Biochemist: This site on the ribonuclease P protein component from the Nitrospinae/Tectomicrobia group mixes greasy leucines and prolines with charged side chains and exposed backbone. How does a nanobody satisfy all three?

The target is: MRIRRGAEFALVLRKGRKRGNPLFTLHILRTEGAAVRLGVIASRGAGGAVQRNRAKRLLREAFRRLRPGLPPGLDMVAVAKRPLAEAGLSDVEGALRDALDRSGR

The starting nanobody is: EVQLVESGGGLVQAGGSLRLSCAASGFPVRNGPMGWYRQAPGKQRVVVASILPDDFIIYANSVKGRFTISRDNAKNTVYLQMNSLKPEDTAVYYCARRRGYFLNGVDSWGQGTQVTVSS

Backbone model:
């Protein structure tokens, strides 16, 4: 499940809760729908074309592994940082899990 | 010390209602996600109702329209109103202090309260 429209990306970036780590920044926005979606942004700051494509693939795969445990009605955007393309999938999954485990406590 | 104390369970006829209470201490309920779970004999503990970090509420499909989770911040208490009860709702019900967005992310459990629905 992917966010594909620019307006949807912008809304999540503007209004979503922000969770940072060394590999990416995650923005989390609750929605009224049933979908659980991830959009990935990998700009030139995240590396060259090969690195950006790898970063997107890693985040999408990590999300696919974690999605079954999440409630409906979440739109998320992950903004990749340069170290992400060099990370292993388990590290990316762990970072994504940690971002989603944090509460406002 | 974090504590969760459930009350309000008991024996009720099918079609009846019960209101479960979960008195919390050691943290304010208004600041975080909470949930109700249940465990039927021989089954795994499963989510019944959940309050997410953004205060969005999720119900298991089997209880939608019949059960309502709520909280009273002044009393630091979470409730589960259970209407139109069925024998299938028979279980030990647990209050939980939740962590994050994952439905199985639980920091603390209460002791549980038995709900038995007779036919």
């Amino acid at each position: 499940m992917r966010i594909r429209r620019g307006a949807e990306f912008a809304l999540v970036l503007r209004k979503g809760r922000k969770r940072g780590n060394p590999l990416f920044t995650l923005h989390i926005l609750r929605t009224e729908g049933a979908a659980v979606r991830l959009g990935v942004i990998a700009s030139r700051g995240a590396g060259g074309a090969v690195q950006r494509n790898r970063a997107k693939r890693l985040l999408r795969e990590a999300f696919r592994r974690l999605r079954p445990g999440l409630p409906p009605g979440l739109d998320m955007v992950a903004v990749a940082k340069r170290p992400l393309a060099e990370a292993g999938l388990s590290d990316v999954e762990g970072a994504l899990r940690d971002a989603l485990d944090r509460s406002g406590r | 010390e974090v504590q969760l104390v459930e009350s309000g369970g008991g024996l009720v006829q099918a079609g009846g209602s019960l209101r479960l209470s979960c008195a919390a201490s050691g943290f304010p309920v208004r600041n975080g996600p909470m949930g109700w779970y249940r465990q039927a004999p021989g089954k795994q503990r499963v989510v019944v109702a959940s309050i997410l970090p953004d205060d969005f509420i999720i119900y298991a499909n089997s209880v939608k329209g019949r059960f309502t989770i709520s909280r009273d911040n002044a009393k630091n208490t979470v409730y589960l109103q259970m209407n139109s009860l069925k024998p299938e709702d028979t279980a030990v019900y647990y209050c939980a202090r939740r962590r994050g967005y994952f439905l199985n992310g639980v920091d603390s459990w209460g002791q549980g309260t038995q709900v038995t629905v007779s036919s």

Structural biologist: All structures and binding effects here are computed, not measured. Numbering is sequential along each chain, rather than by an antibody scheme. Each candidate is compared with the reference, the best design so far.

Biochemist: Tell me whether the F56I+G100Y candidate gains or loses affinity.

Structural biologist: It loses much predicted affinity. In the reference, binder Phe56 rests against target Arg30, and binder Gly100 shares a backbone hydrogen bond with target Asp101. The candidate has no reliable placement, and neither replacement can be blamed alone.

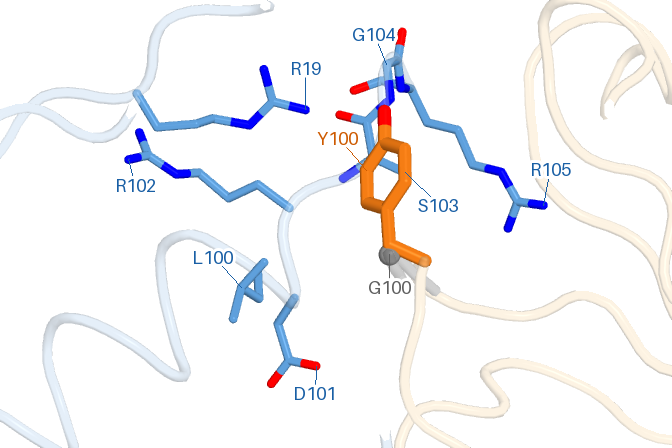
G100Y is overlaid on the reference pose near target Asp101, with the old residue gray, the new orange and the target blue. The close-ups each come from a single predicted structure, whose polar contacts are dashed; some don't hold up in repeat predictions, and the text doesn't count them.

Biochemist: Does R97S improve binding, or is it a liability?

Structural biologist: It's a predicted liability. Binder Arg97 sits near the similarly charged target Arg105, which serine only grazes. Removing repulsion should help, so the contacts don't explain this.

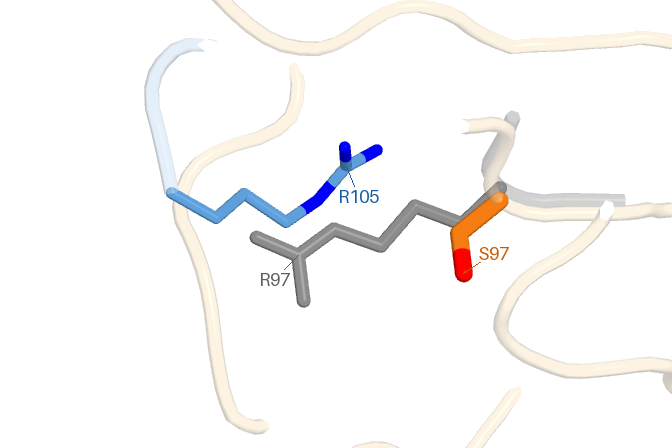
R97S is shown beside target Arg105.

Biochemist: Explain what G32A+L103Q does to binding.

Structural biologist: It impairs modelled binding. Binder Gln103 keeps the backbone bond to target Gly69 but loses leucine's packing against target Pro71, perhaps because an amide suits that nonpolar ring poorly. Binder position 32 has no steady contact either way, but could contribute indirectly.

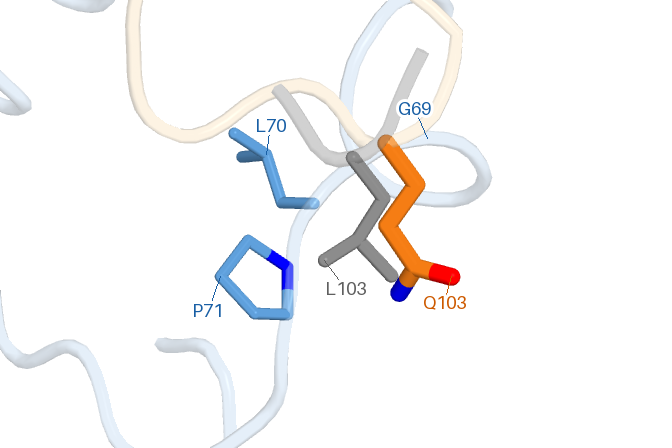
L103Q is shown with target Gly69, Leu70 and Pro71.

Biochemist: Does F56E+G100S gain or lose affinity?

Structural biologist: Predicted affinity falls sharply, and no dependable arrangement emerges. Glutamate could in principle pair with target Arg30, but this candidate sacrifices both an aromatic ring and glycine's backbone freedom.

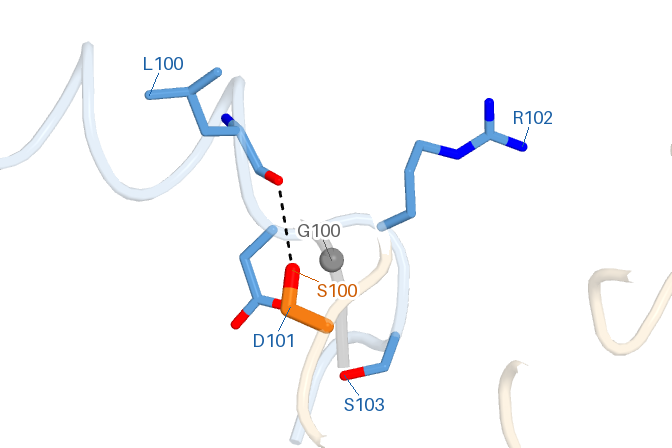
G100S is shown with target Leu100 through Ser103.

Biochemist: Is Y101R an improvement or a liability?

Structural biologist: It's a severe predicted liability. Binder Tyr101, in CDR3, nestles against target Ile28, Leu74 and Leu100. With arginine the docking becomes uncertain, probably because that hydrophobic patch accommodates charge poorly.

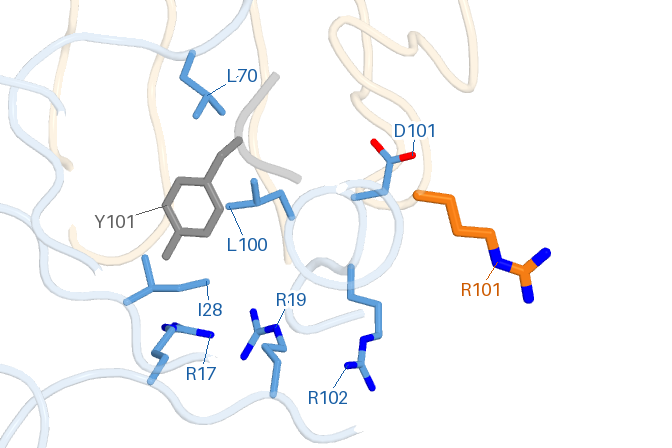
Y101R is overlaid on the reference pose near target Ile28 and Leu100.

Biochemist: What does N31W+P53D do to binding?

Structural biologist: It impairs predicted binding and leaves the placement uncertain. Binder Asn31 has no steady contact in the reference, and binder Pro53 only brushes target Arg17, so the contacts offer little explanation.

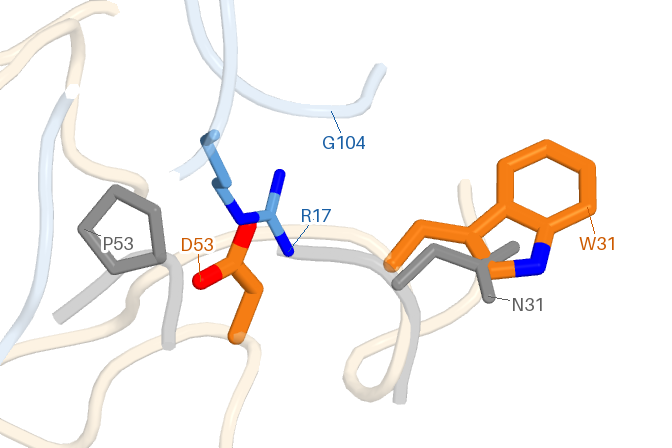
N31W+P53D is overlaid on the reference pose near target Arg17 and Gly104.

Biochemist: Tell me whether G32L+F102L gains or loses affinity.

Structural biologist: Neither; predicted affinity is about unchanged, and the reference stays. Binder Leu102 keeps phenylalanine's contacts with target Leu70, Arg97 and Leu100, trading target Leu66 and Gly69 for Asp101. Binder Leu32 just reaches target Ser103. The ring appears dispensable.

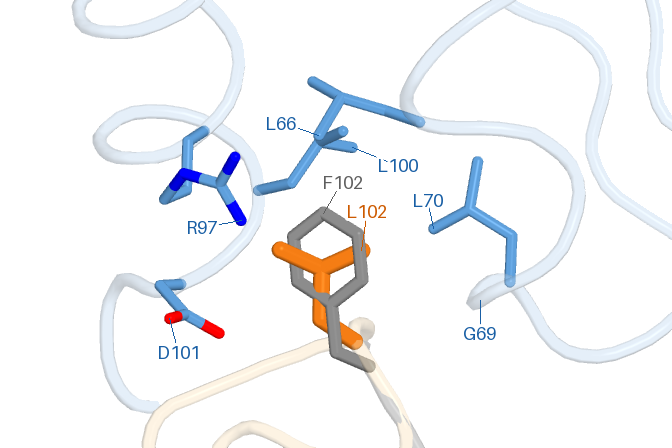
F102L is shown with target Leu66, Leu70, Arg97 and Leu100.

Biochemist: Does G32Y+F56D improve binding, or is it a liability?

Structural biologist: It's a major predicted liability, with no convincing complex. Aspartate removes the ring lying against target Arg30, while tyrosine adds bulk to CDR1; either could be responsible.

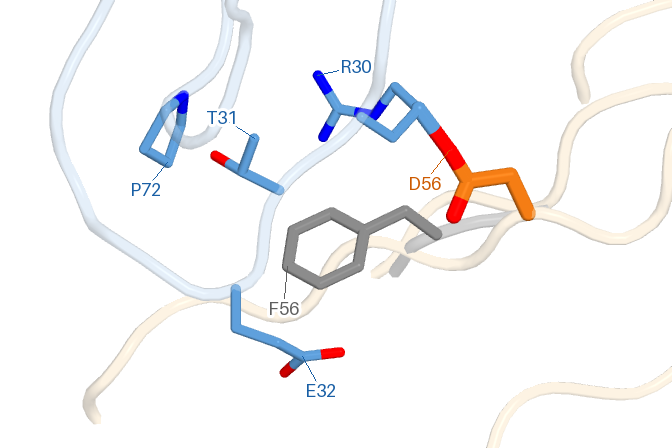
F56D is shown with target Arg30, Glu32 and Pro72.

Biochemist: Explain what F56T+R97N does to binding.

Structural biologist: It greatly impairs computed binding, leaving no trustworthy placement. The ring against target Arg30 and the charge near target Arg105 disappear together, so their effects are inseparable.

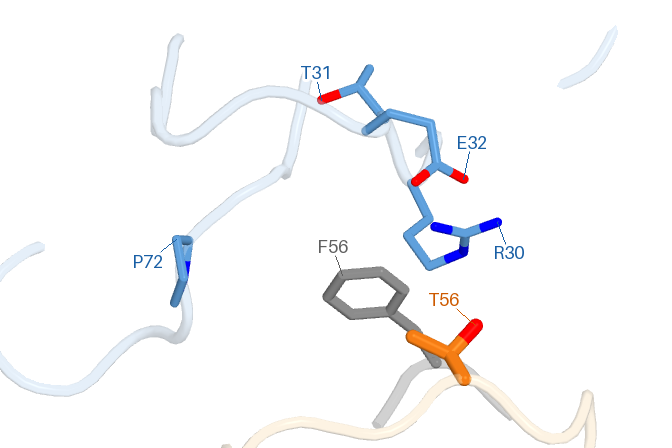
F56T is overlaid on the reference pose near target Arg30 and Pro72.

Biochemist: Does L103Y gain or lose affinity?

Structural biologist: It gains predicted affinity and becomes the reference. Binder Tyr103 retains the backbone bond to target Gly69 and contact with target Pro71, and adds target Leu70. Broader coverage of that loop may contribute. Nearby, binder Arg99 gains a backbone bond to target Arg102, while binder Gly100 loses its own to target Asp101.

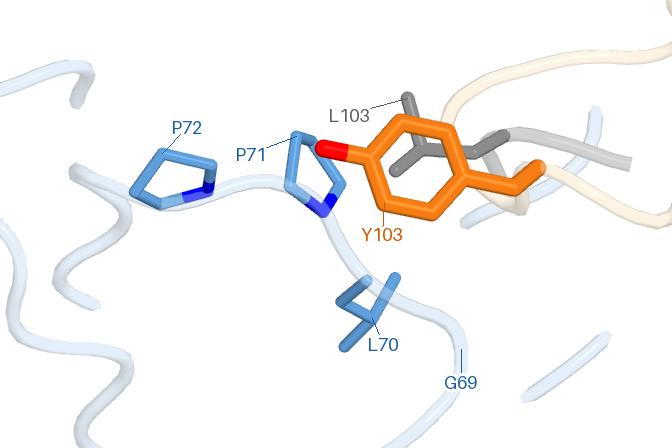
L103Y is shown with target Gly69 through Pro72.

Biochemist: Is I58T+F102L an improvement or a liability?

Structural biologist: It improves predicted binding, and both replacements carry forward. Binder Thr58 only skims target Pro71, whereas isoleucine packs against it and Pro72. Binder Leu102 still meets target Gly69, Leu70, Arg97 and Leu100, but no longer Leu66 or Asp101. Reduced contact doesn't explain the gain, and neither replacement earns sole credit.

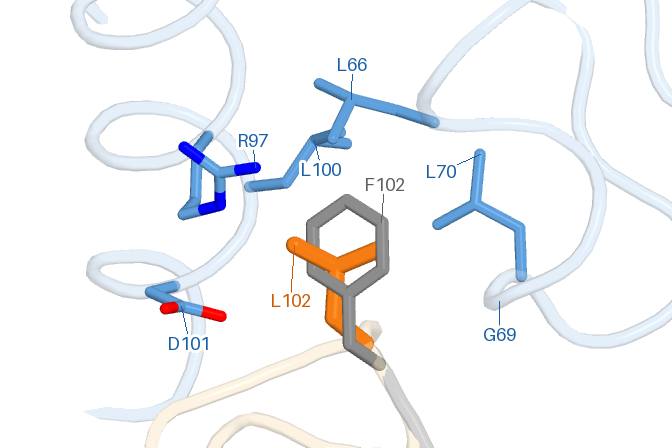
F102L is shown with target Gly69, Leu70, Arg97 and Leu100.

Biochemist: What does Y103F do to binding?

Structural biologist: It impairs modelled binding, although the contacts with target Gly69, Leu70 and Pro71 persist. Tyrosine's hydroxyl seems to matter, for reasons the contacts don't reveal.

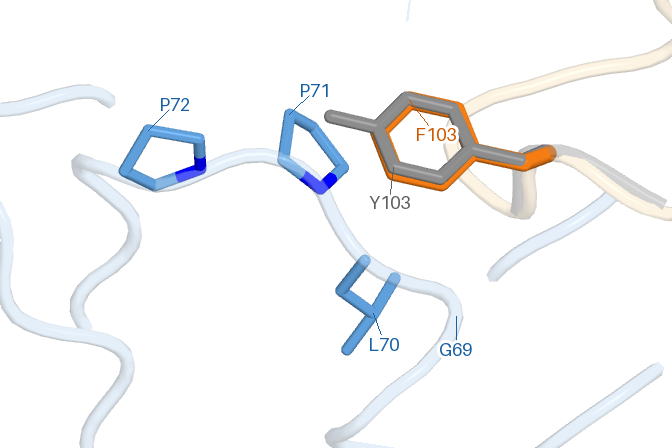
Y103F is shown with target Gly69 through Pro72.

Biochemist: Tell me whether Y103P gains or loses affinity.

Structural biologist: It loses predicted affinity heavily. Binder Pro103 still touches target Gly69, but loses the backbone bond there and the packing against target Leu70 and Pro71. Proline lacks an amide hydrogen, which plausibly explains the missing bond.

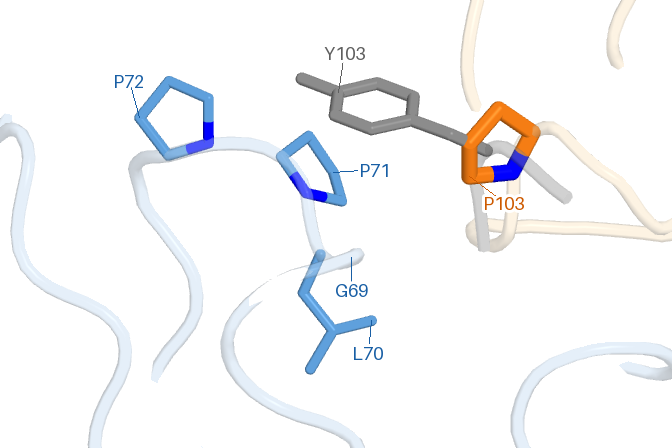
Y103P is shown with target Gly69 through Pro72.

Biochemist: Does L102N improve binding, or is it a liability?

Structural biologist: It's a serious predicted liability, with no settled docking. Asparagine is roughly leucine's size but polar. Target Leu70 and Leu100 accept leucine or phenylalanine, suggesting they need a hydrophobic partner.

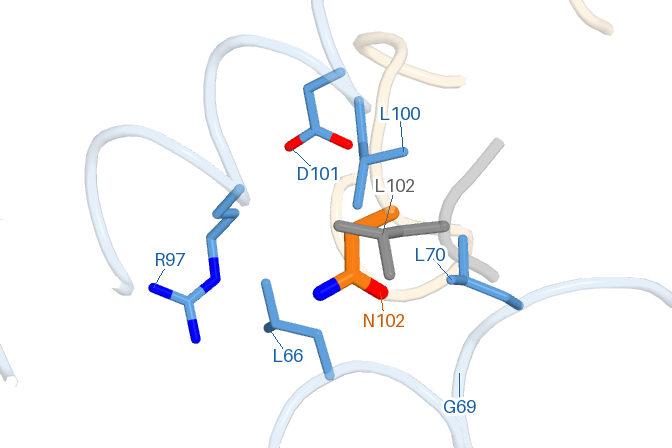
L102N is overlaid on the reference pose near target Leu70 and Leu100.

Biochemist: Explain what G105Q does to binding.

Structural biologist: It strongly impairs predicted binding, and the placement becomes unreliable. Binder Gly105 hardly contacts target Asp101, so I suspect CDR3 needs glycine's smallness or flexibility there.

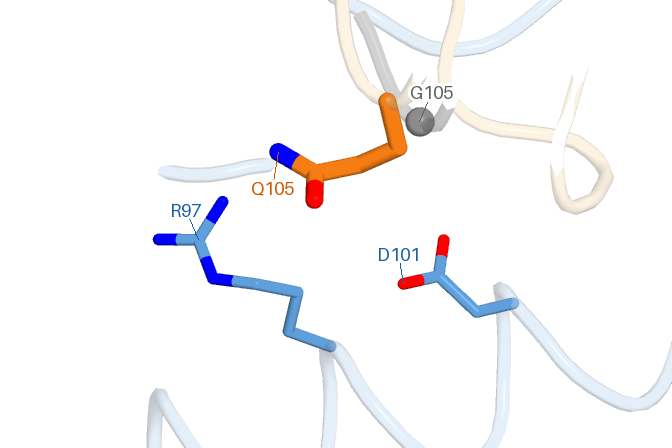
G105Q is shown with target Arg97 and Asp101.

Biochemist: Does R99W gain or lose affinity?

Structural biologist: Computed affinity drops steeply, with no credible pose. Binder Arg99 lies against target Asp101 and forms a salt bridge with it. Neutral tryptophan cannot supply that pairing, a likely cause.

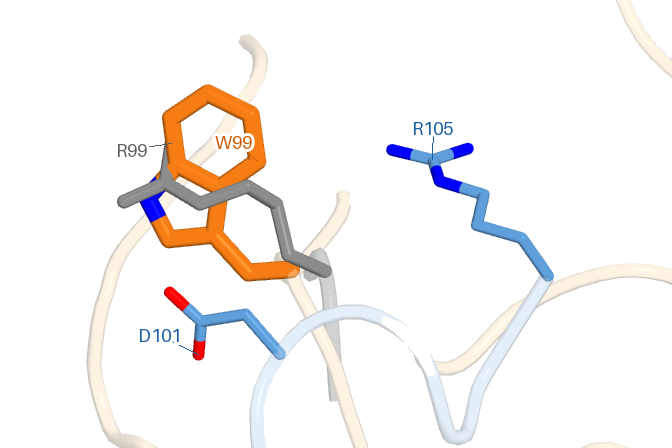
R99W is overlaid on the reference pose near target Asp101 and Arg105.

Biochemist: Is D54Y an improvement or a liability?

Structural biologist: It's a large predicted liability. Binder Asp54, in CDR2, forms a salt bridge with target Arg17; tyrosine instead makes a hydrogen bond involving backbone with target Arg30. Negative charge apparently suits this basic patch better.

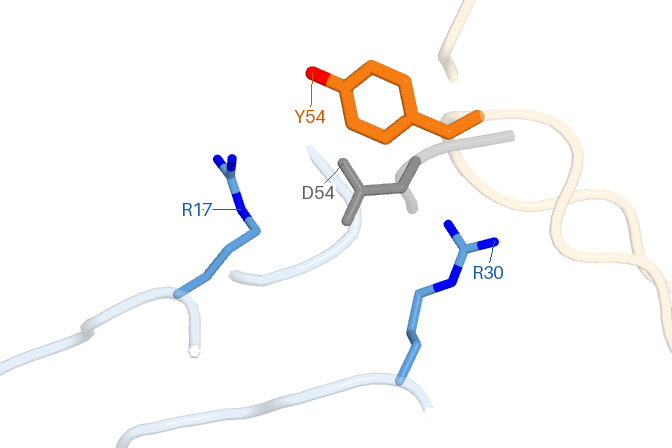
D54Y is shown with target Arg17 and Arg30.

Biochemist: What does N31D do to binding?

Structural biologist: It leaves predicted binding essentially unchanged, so the reference stays. Binder Asn31 only grazes target Gly104 and aspartate makes no steady contact, consistent with a peripheral position.

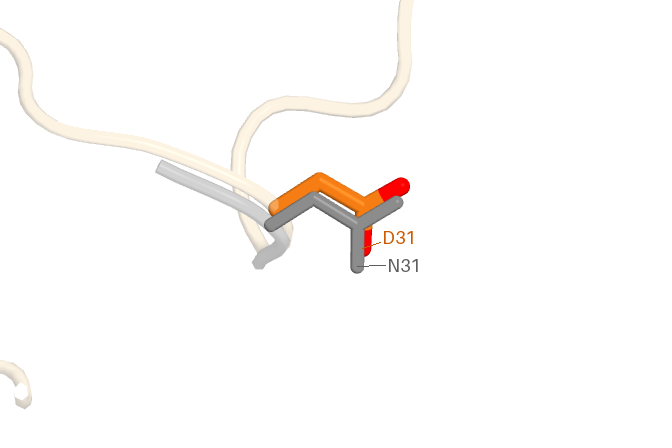
N31D is shown with no target residue close enough to draw.

Biochemist: Tell me whether L52Y gains or loses affinity.

Structural biologist: It gains predicted affinity and is kept. Binder position 52 switches from target Pro71 to Gly104. Binder Pro53 now meets target Arg105, binder Asp54 pairs with target Arg30, and binder Thr58 reaches target Pro72. The like-charge approach of binder Arg97 to target Arg105 disappears. The benefit may come from CDR2 settling differently.

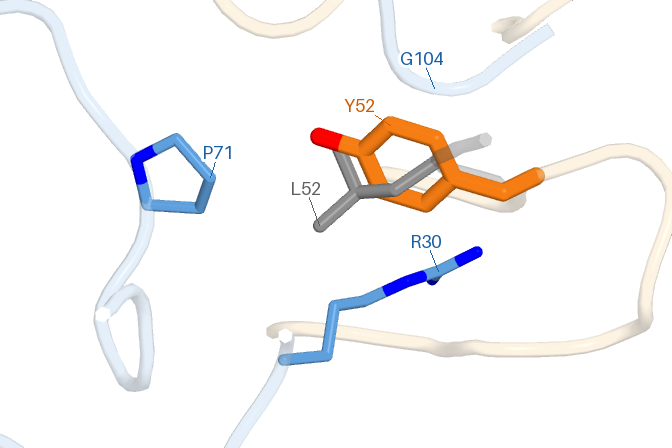
L52Y is shown with target Arg30, Pro71 and Gly104.

Biochemist: Which design is best overall?

Structural biologist: The one carrying L52Y+I58T+F102L+L103Y, predicted to bind far better than the start, with a confidently modelled interface.

Its sequence is: EVQLVESGGGLVQAGGSLRLSCAASGFPVRNGPMGWYRQAPGKQRVVVASIYPDDFITYANSVKGRFTISRDNAKNTVYLQMNSLKPEDTAVYYCARRRGYLYNGVDSWGQGTQVTVSS

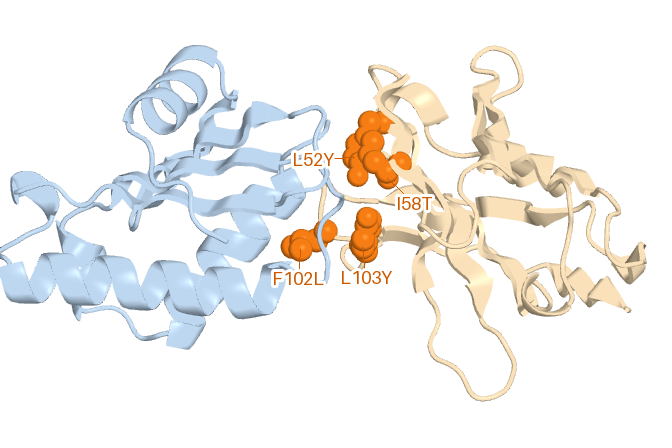
The whole final complex shows the target pale blue, the binder pale orange and the replaced side chains as orange spheres.

Biochemist: What does this target want from a binder?

Structural biologist: The predictions favor a CDR3 that combines hydrophobic packing with backbone hydrogen bonds. Binder Tyr101 covers target Ile28, Pro71 and Leu74 and bonds to the backbone of target Leu100 and Ser103. Binder position 102 needs a nonpolar side chain against target Leu70 and Leu100. At binder position 103, tyrosine is preferred over leucine or phenylalanine, with its backbone bonded to target Gly69.

Around that core, they favor complementary charges: binder Arg99 for target Asp101, and binder Asp54 for the target's arginines. CDR2 also benefits from Tyr52. Binder Phe56 against target Arg30 looks worth keeping, as does binder Gly100, though neither is ever replaced alone.

On the binder, the predictions argue against arginine at 101, a polar amide at 102, proline at 103, glutamine for Gly105, serine for Arg97, and exchanging either salt-bridging residue for an aromatic ring.